Mutations in a minibinder designed against a FadR family regulator

A phenylalanine on one helix of the target, a DNA-binding FadR family transcriptional regulator, presents its aromatic ring to a binding site rich in leucine and methionine. The binder has 63 residues and meets this site with two helices. All structures and changes in binding described here are computed, and none is measured.

Target sequence: MSGLAYQIVEELKQRILSGAIEPGAKLPTEFSLVEEFGVSRTVVREAVSQLQAAGLVETFQGRGSYVLELPERTPGLREVRSHRDVLELMDFRIGVESEAAALAASRRTAHQLKGIERALDDFRRVGADPARSVAADFTFHLKVAVASGNRFYTDLITDLGPMMIMLPRTRLNPVYQMDDPDHLTRVVHEHENIHAAIARSDPETARSATRVHLSNTRHRLTSN

Starting binder sequence: NKKQDRQFRFLAALLIKINVIKDKIDNSDDGEKVAALEKRLESVLDTPAEIYNAYVESLRADQ

Initially, the binder's first helix sets Leu15 against that ring, target Phe138, while binder Phe8 and Leu11 meet target Met166 and binder Phe10 lies against target Ile16, Leu17 and Leu70. Each variant is made from and compared with the best design so far, called the reference.

The first variant has glycine in place of binder Lys17, a first-helix residue resting against target Gly55. In essence, the mutation pushes predicted binding downward, and the starting design remains the reference. The variant cannot be placed on the target with confidence, so its contacts are unknown. Glycine removes the side chain and tends to loosen helices, and either effect could be responsible.

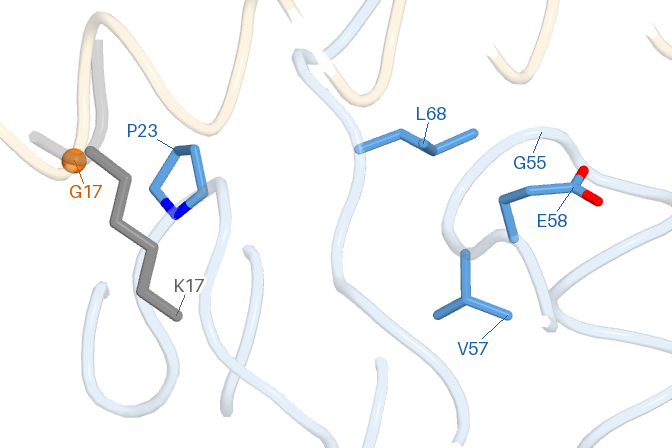
Glycine in place of binder Lys17, with the old side chain in gray, the new residue in orange and target Pro23, Gly55, Val57, Glu58 and Leu68 in blue. The close-ups each come from a single predicted structure, whose polar contacts are dashed; the description keeps to bonds found in a majority of the models.

On the second helix, asparagine in place of binder Ser43 alters a residue lying against target Ala53. What this does is boost predicted binding, and the variant becomes the reference. Asn43 still meets Ala53. Elsewhere, binder Gln7 reaches target Met166, binder Glu42 hydrogen-bonds to target His111 and binder Asn53 meets target Arg132, while contacts with target Gly19, Pro23 and Leu167 lapse. The benefit may come from this broader adjustment, since the local contact does not explain it.

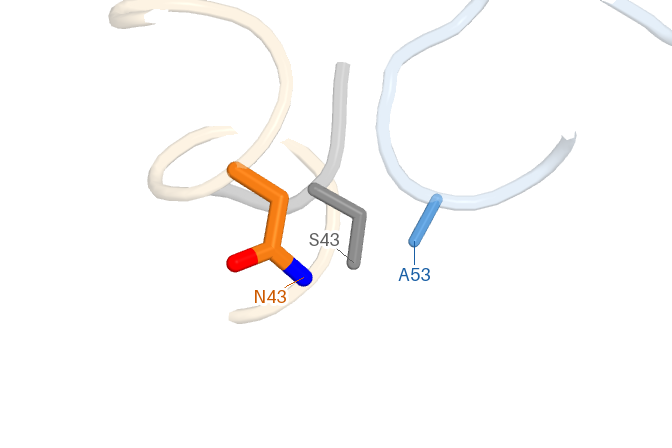
Asparagine in place of binder Ser43 beside target Ala53, with the old binder superimposed on the new pose.

The next variant has glutamate in place of binder Asn43, the neighbor of target Ala53. It gives a predicted loss of affinity, so asparagine stays. Glutamate keeps the Ala53 contact, but the binder shifts: its Phe8 gains target Met163 and Leu167, its Phe8 and Leu11 leave target Pro162, and its Gln7 leaves target Met166. A charge may be poorly suited to a spot where the target offers only alanine.

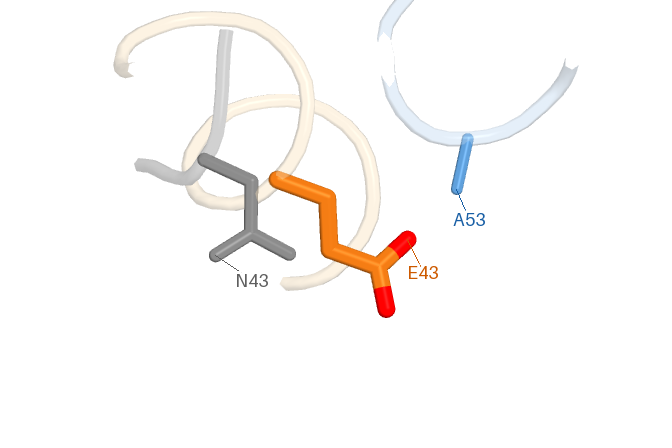
Glutamate in place of binder Asn43 beside target Ala53, with the old binder superimposed on the new pose.

Threonine in place of binder Phe8 changes a first-helix residue that contacts target Thr74, Pro162 and Met166. The bottom line is much poorer predicted binding, and the mutation is dropped. No reliable pose emerges. Threonine is probably too small and polar to cover the proline and methionine as a phenyl ring does, and its branched side chain is less suited to a helix.

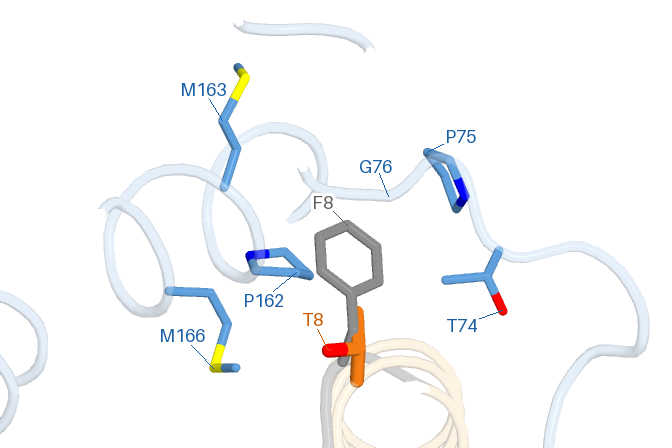
Threonine in place of binder Phe8, superimposed on the earlier design's pose, near target Thr74, Pro162, Met163 and Met166.

Further along that helix, tyrosine in place of binder Asn19 replaces a side chain that touches and hydrogen-bonds to target Thr158. The prediction classes this variant as affinity-enhancing, and it becomes the reference. The pose shifts, and Tyr19 lies against target Phe138, Thr139, Leu142 and Lys143. Broad packing by the ring plausibly outweighs the lost hydrogen bond. The contact changes elsewhere match those seen with glutamate at binder position 43, so they are unlikely to explain the gain alone.

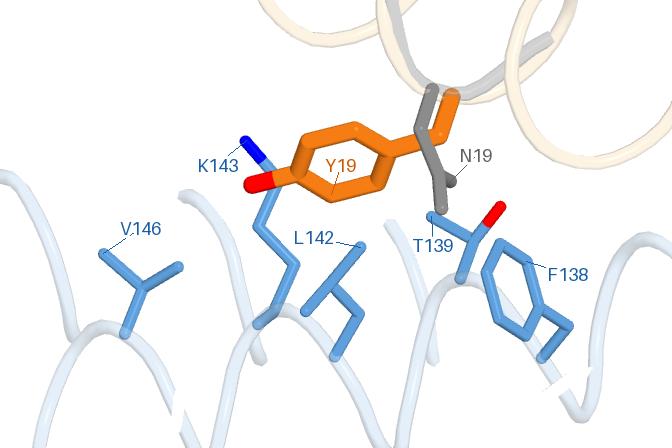
Tyrosine in place of binder Asn19 near target Phe138, Thr139, Leu142, Lys143 and Val146, with the old binder superimposed on the new pose.

One helical turn away, histidine in place of binder Asp23 changes the salt-bridge partner of target Lys143. Introducing it sharply lowers predicted affinity, and aspartate is retained. The variant's position on the target is uncertain. Histidine is mostly neutral and cannot supply the negative charge that complements lysine, which is a likely cause of the loss.

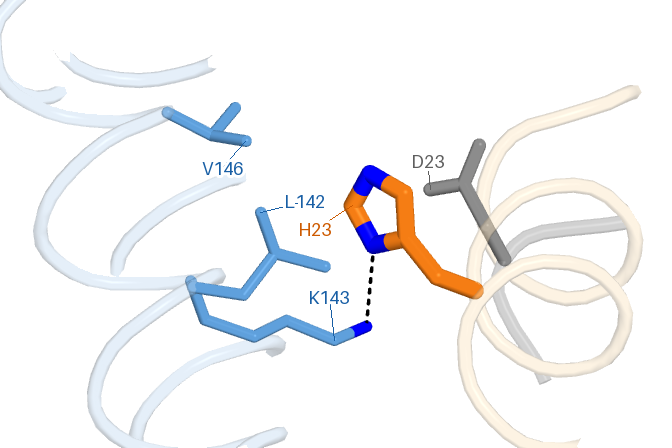
Histidine in place of binder Asp23, shown with target Leu142, Lys143 and Val146.

Phenylalanine in place of binder Pro48 alters a second-helix residue that only grazes target Ala131. The mutation pushes predicted binding strongly upward and is carried forward. Phe48 rests against target Ala131 and Val134, and binder Leu59 gains target Thr170, although some first-helix contacts with target Gly55, Val67 and Pro162 lapse. The ring probably fills space over the small nonpolar side chains. Removing proline may also steady the helix, and this variant does not separate the two effects.

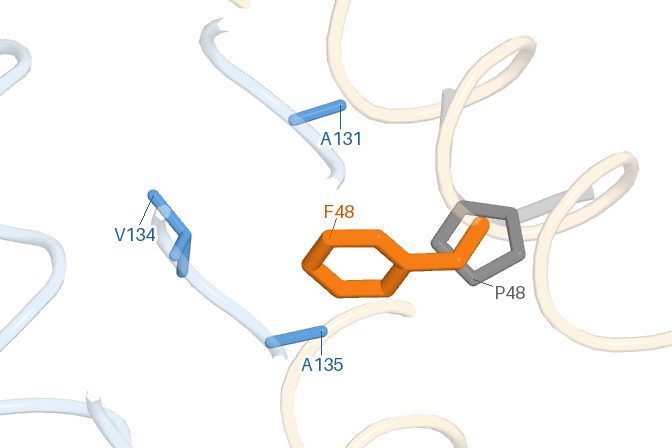
Phenylalanine in place of binder Pro48, shown with target Ala131, Val134 and Ala135.

Isoleucine in place of binder Asn53 affects a residue with no persistent target contact in the current reference. Its effect is to leave predicted binding about as it was, and it is not adopted. Isoleucine finds no lasting partner either, which probably explains the result. Elsewhere, binder Arg6 gains a hydrogen bond to the backbone of target Leu17, and binder Ile16 loses target Phe138.

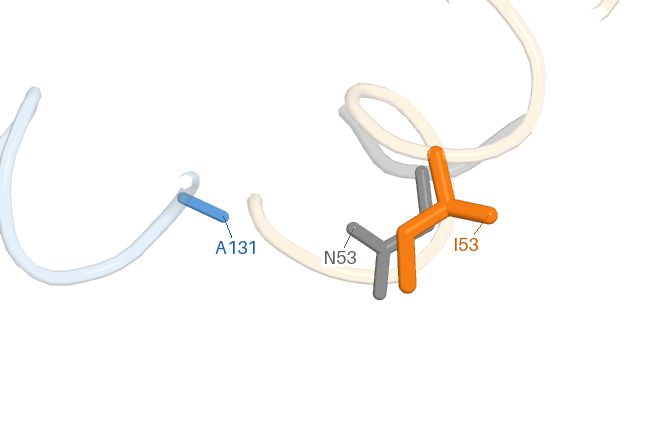
Isoleucine in place of binder Asn53, shown with target Ala131.

Alanine in place of binder Asn43 shortens a side chain that now only brushes target Ala53 and Ala54. The result is approximate parity in predicted affinity, and Asn43 stays. Alanine makes the same glancing contacts, and binder Tyr52 gains target Met166. The amide thus appears dispensable in this reference, despite its earlier advantage over serine.

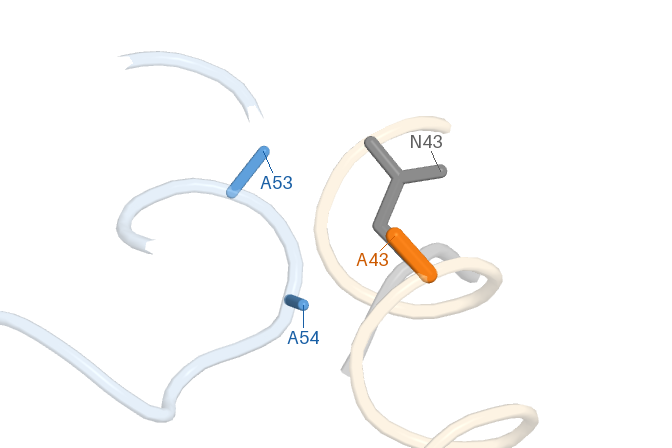
Alanine in place of binder Asn43, shown with target Ala53 and Ala54.

Tryptophan in place of binder Tyr19 enlarges the ring lying against target Thr139, Leu142 and Lys143. On balance, predicted binding is essentially unaffected, and tyrosine is kept. Trp19 preserves these contacts and reaches target Val146, while binder Lys22 hydrogen-bonds to target Thr139. Either aromatic side chain seems to cover the useful part of this surface.

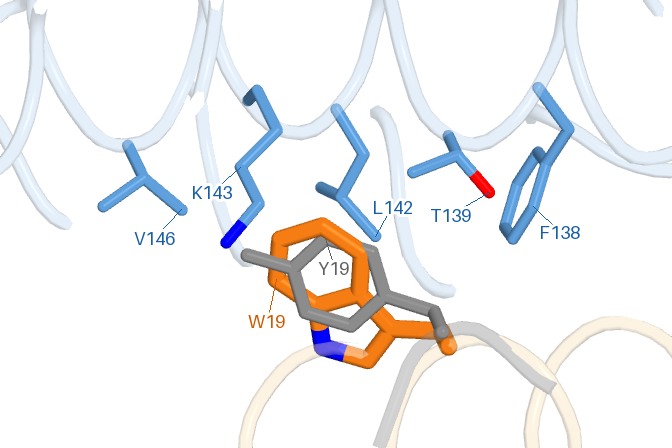
Tryptophan in place of binder Tyr19, shown with target Phe138, Thr139, Leu142, Lys143 and Val146.

Proline in place of binder Tyr19 changes the same partner of target Thr139, Leu142 and Lys143. This variant is predicted to be affinity-reducing and is set aside. Pro19 touches target Phe138, Thr139 and Leu142 but misses Lys143, and nearby binder Ile16, Lys17 and Lys22 all lose packing contacts. Proline has less reach than an aromatic side chain and lacks a backbone hydrogen-bond donor, so it may both uncover the patch and distort the helix.

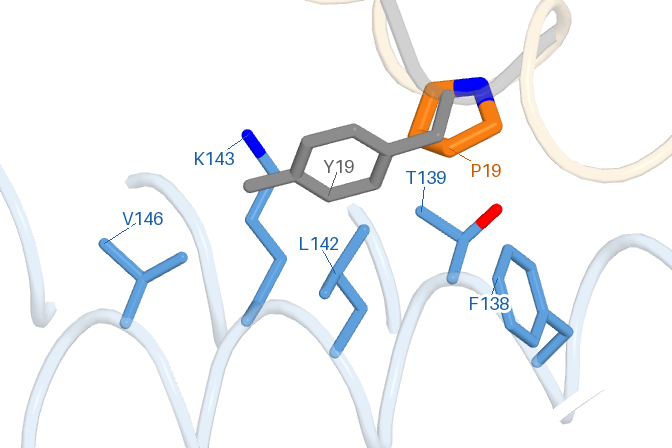
Proline in place of binder Tyr19, shown with target Phe138, Thr139, Leu142, Lys143 and Val146.

Asparagine in place of binder Asp26 neutralizes a residue that forms salt bridges with target Arg118 and Lys143. Introducing it keeps predicted affinity about level, and the reference stands. Asn26 hydrogen-bonds to target Arg118, and a close approach of like charges between binder Glu50 and target Glu10 disappears. These changes may compensate for the lost ion pairs.

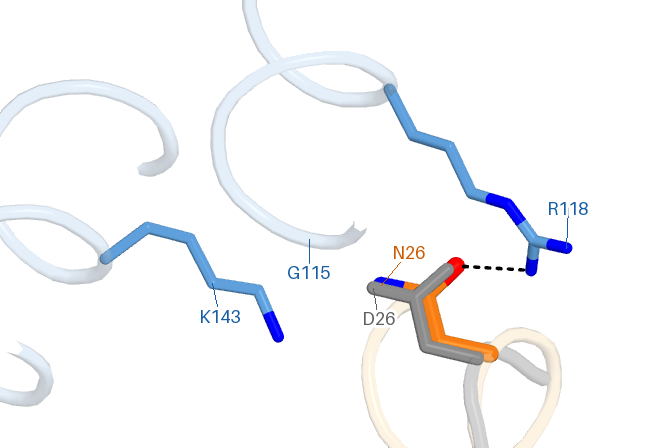
Asparagine in place of binder Asp26, shown with target Gly115, Arg118 and Lys143.

Glutamate in place of binder Ala12 puts a charge where a methyl group meets target Pro162. This moves predicted binding in neither direction to any clear extent, and alanine stays. Glu12 keeps the proline contact and forms salt bridges with target Arg73 and Arg78, but binder Asp5 loses its own bridge to Arg73. That exchange, together with the cost of taking charged groups out of water, may cancel any benefit.

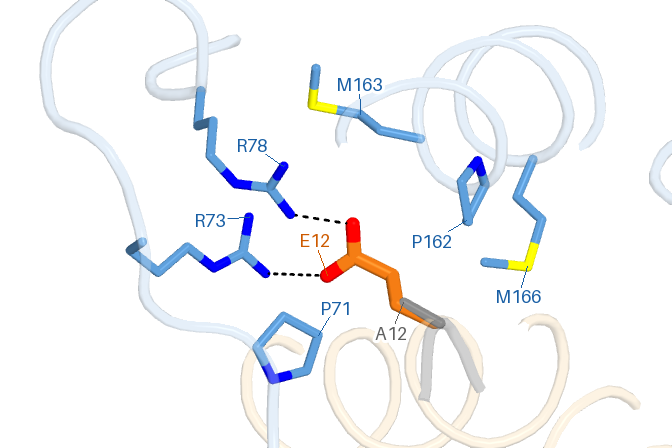
Glutamate in place of binder Ala12, with target residues including Arg73, Arg78 and Pro162.

Valine in place of binder Ile16 trims a side chain that contacts target Phe138 and Thr158. What the mutation does is leave modelled binding much as it was, so isoleucine remains. Val16 reaches both target residues, suggesting that the extra carbon of isoleucine contributes little.

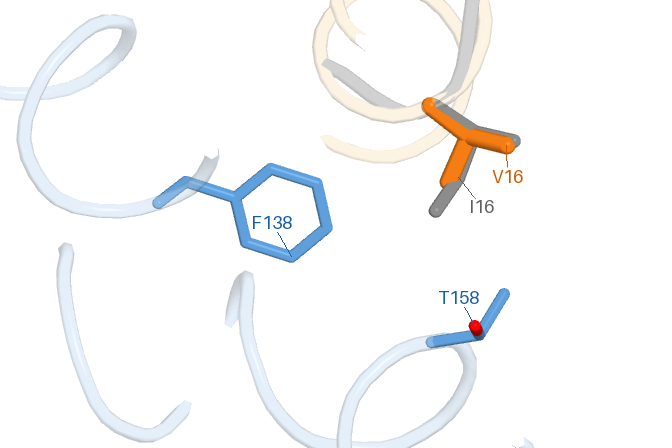
Valine in place of binder Ile16, shown with target Phe138 and Thr158.

On the second helix, lysine in place of binder Arg40 changes a residue that forms a salt bridge with target Glu58. The variant shows near parity in computed affinity and is not carried forward. Although still positive, Lys40 loses the bridge and only skims target Gln52 and Ala53. The ion pair apparently adds little.

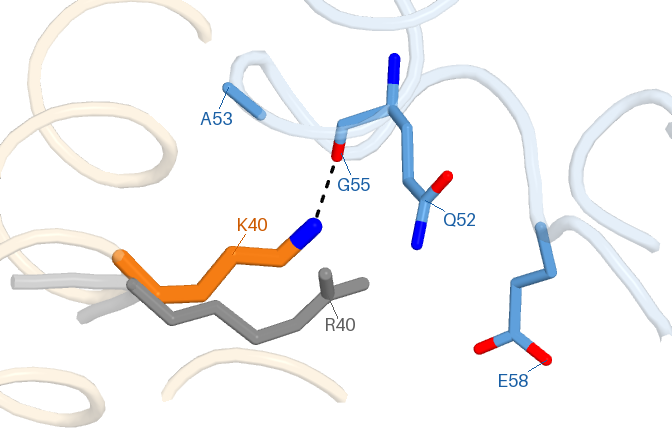
Lysine in place of binder Arg40, shown with target Gln52, Ala53, Gly55 and Glu58.

Tyrosine in place of binder Arg40 exchanges that partner of target Glu58 for an uncharged ring. Overall, predicted binding is largely unaffected, and arginine stays. Tyr40 lies against target Ala53, and binder Ala13 gains target Leu70. Together with the lysine variant, this suggests that the position tolerates quite different chemistry.

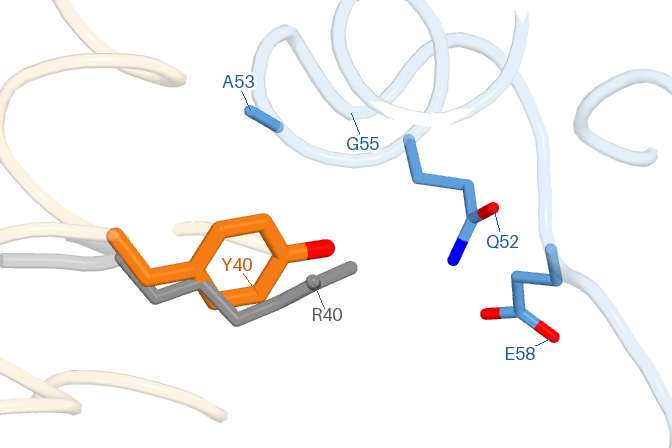
Tyrosine in place of binder Arg40, shown with target Gln52, Ala53, Gly55 and Glu58.

Glutamine in place of binder Val56 alters a residue in marginal contact with target Thr170. The prediction classes it as roughly affinity-neutral, and the reference is unchanged. Gln56 touches Thr170 just as lightly, while binder Phe10 regains target Pro23. The position probably engages the target too little for this exchange to matter.

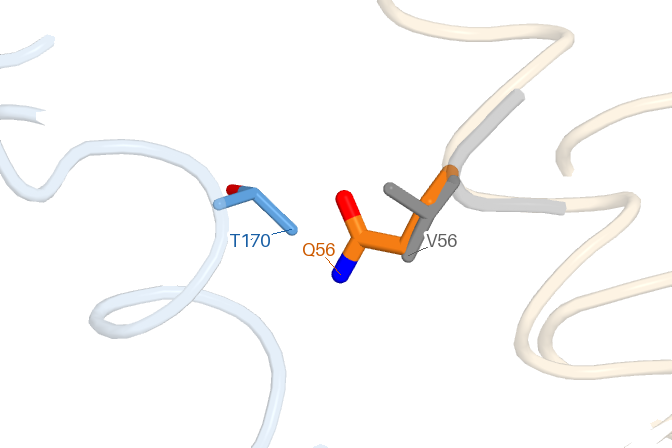
Glutamine in place of binder Val56, shown with target Thr170.

The best design overall carries tyrosine in place of Asn19, asparagine in place of Ser43 and phenylalanine in place of Pro48. Its predicted binding is far better than that of the starting design, and its interface is modelled with confidence.

Final binder sequence: NKKQDRQFRFLAALLIKIYVIKDKIDNSDDGEKVAALEKRLENVLDTFAEIYNAYVESLRADQ

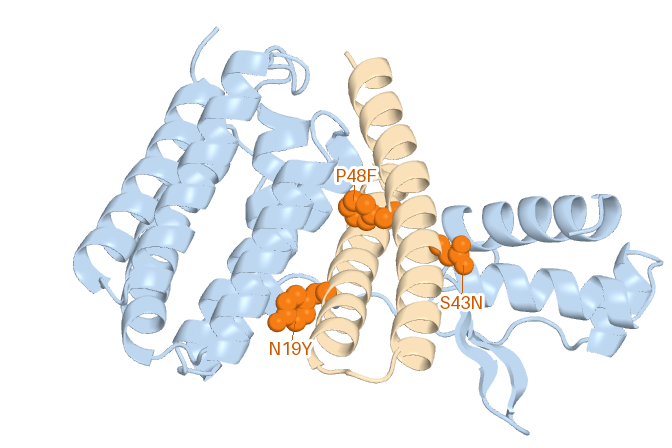
The final complex, with the target in pale blue, the binder in pale orange and the side chains that differ from the start as orange spheres.

The predictions favor a binder that lays aromatic side chains on the target's nonpolar patches. These are phenylalanine at binder position 8 against target Met163, Met166 and Leu167, tyrosine or tryptophan at position 19 against target Thr139, Leu142 and Lys143, and phenylalanine at position 48 over target Ala131 and Val134. They also favor keeping binder Asp23 paired with target Lys143, and binder Lys17, which in the final model touches target Gly55 and pairs with Glu58. Binder Phe10, Leu15 and Tyr52 pack broadly as well, although no mutation tests them.

Binder position 16 accepts isoleucine or valine, and position 43 asparagine or alanine. Positions 12, 26, 40, 53 and 56 tolerate the mutations tried, even where salt bridges are made or broken. The predictions disfavor glycine at 17 or proline at 19 within the first helix, a small polar residue such as threonine at 8, loss of the negative charge at 23, and glutamate at 43.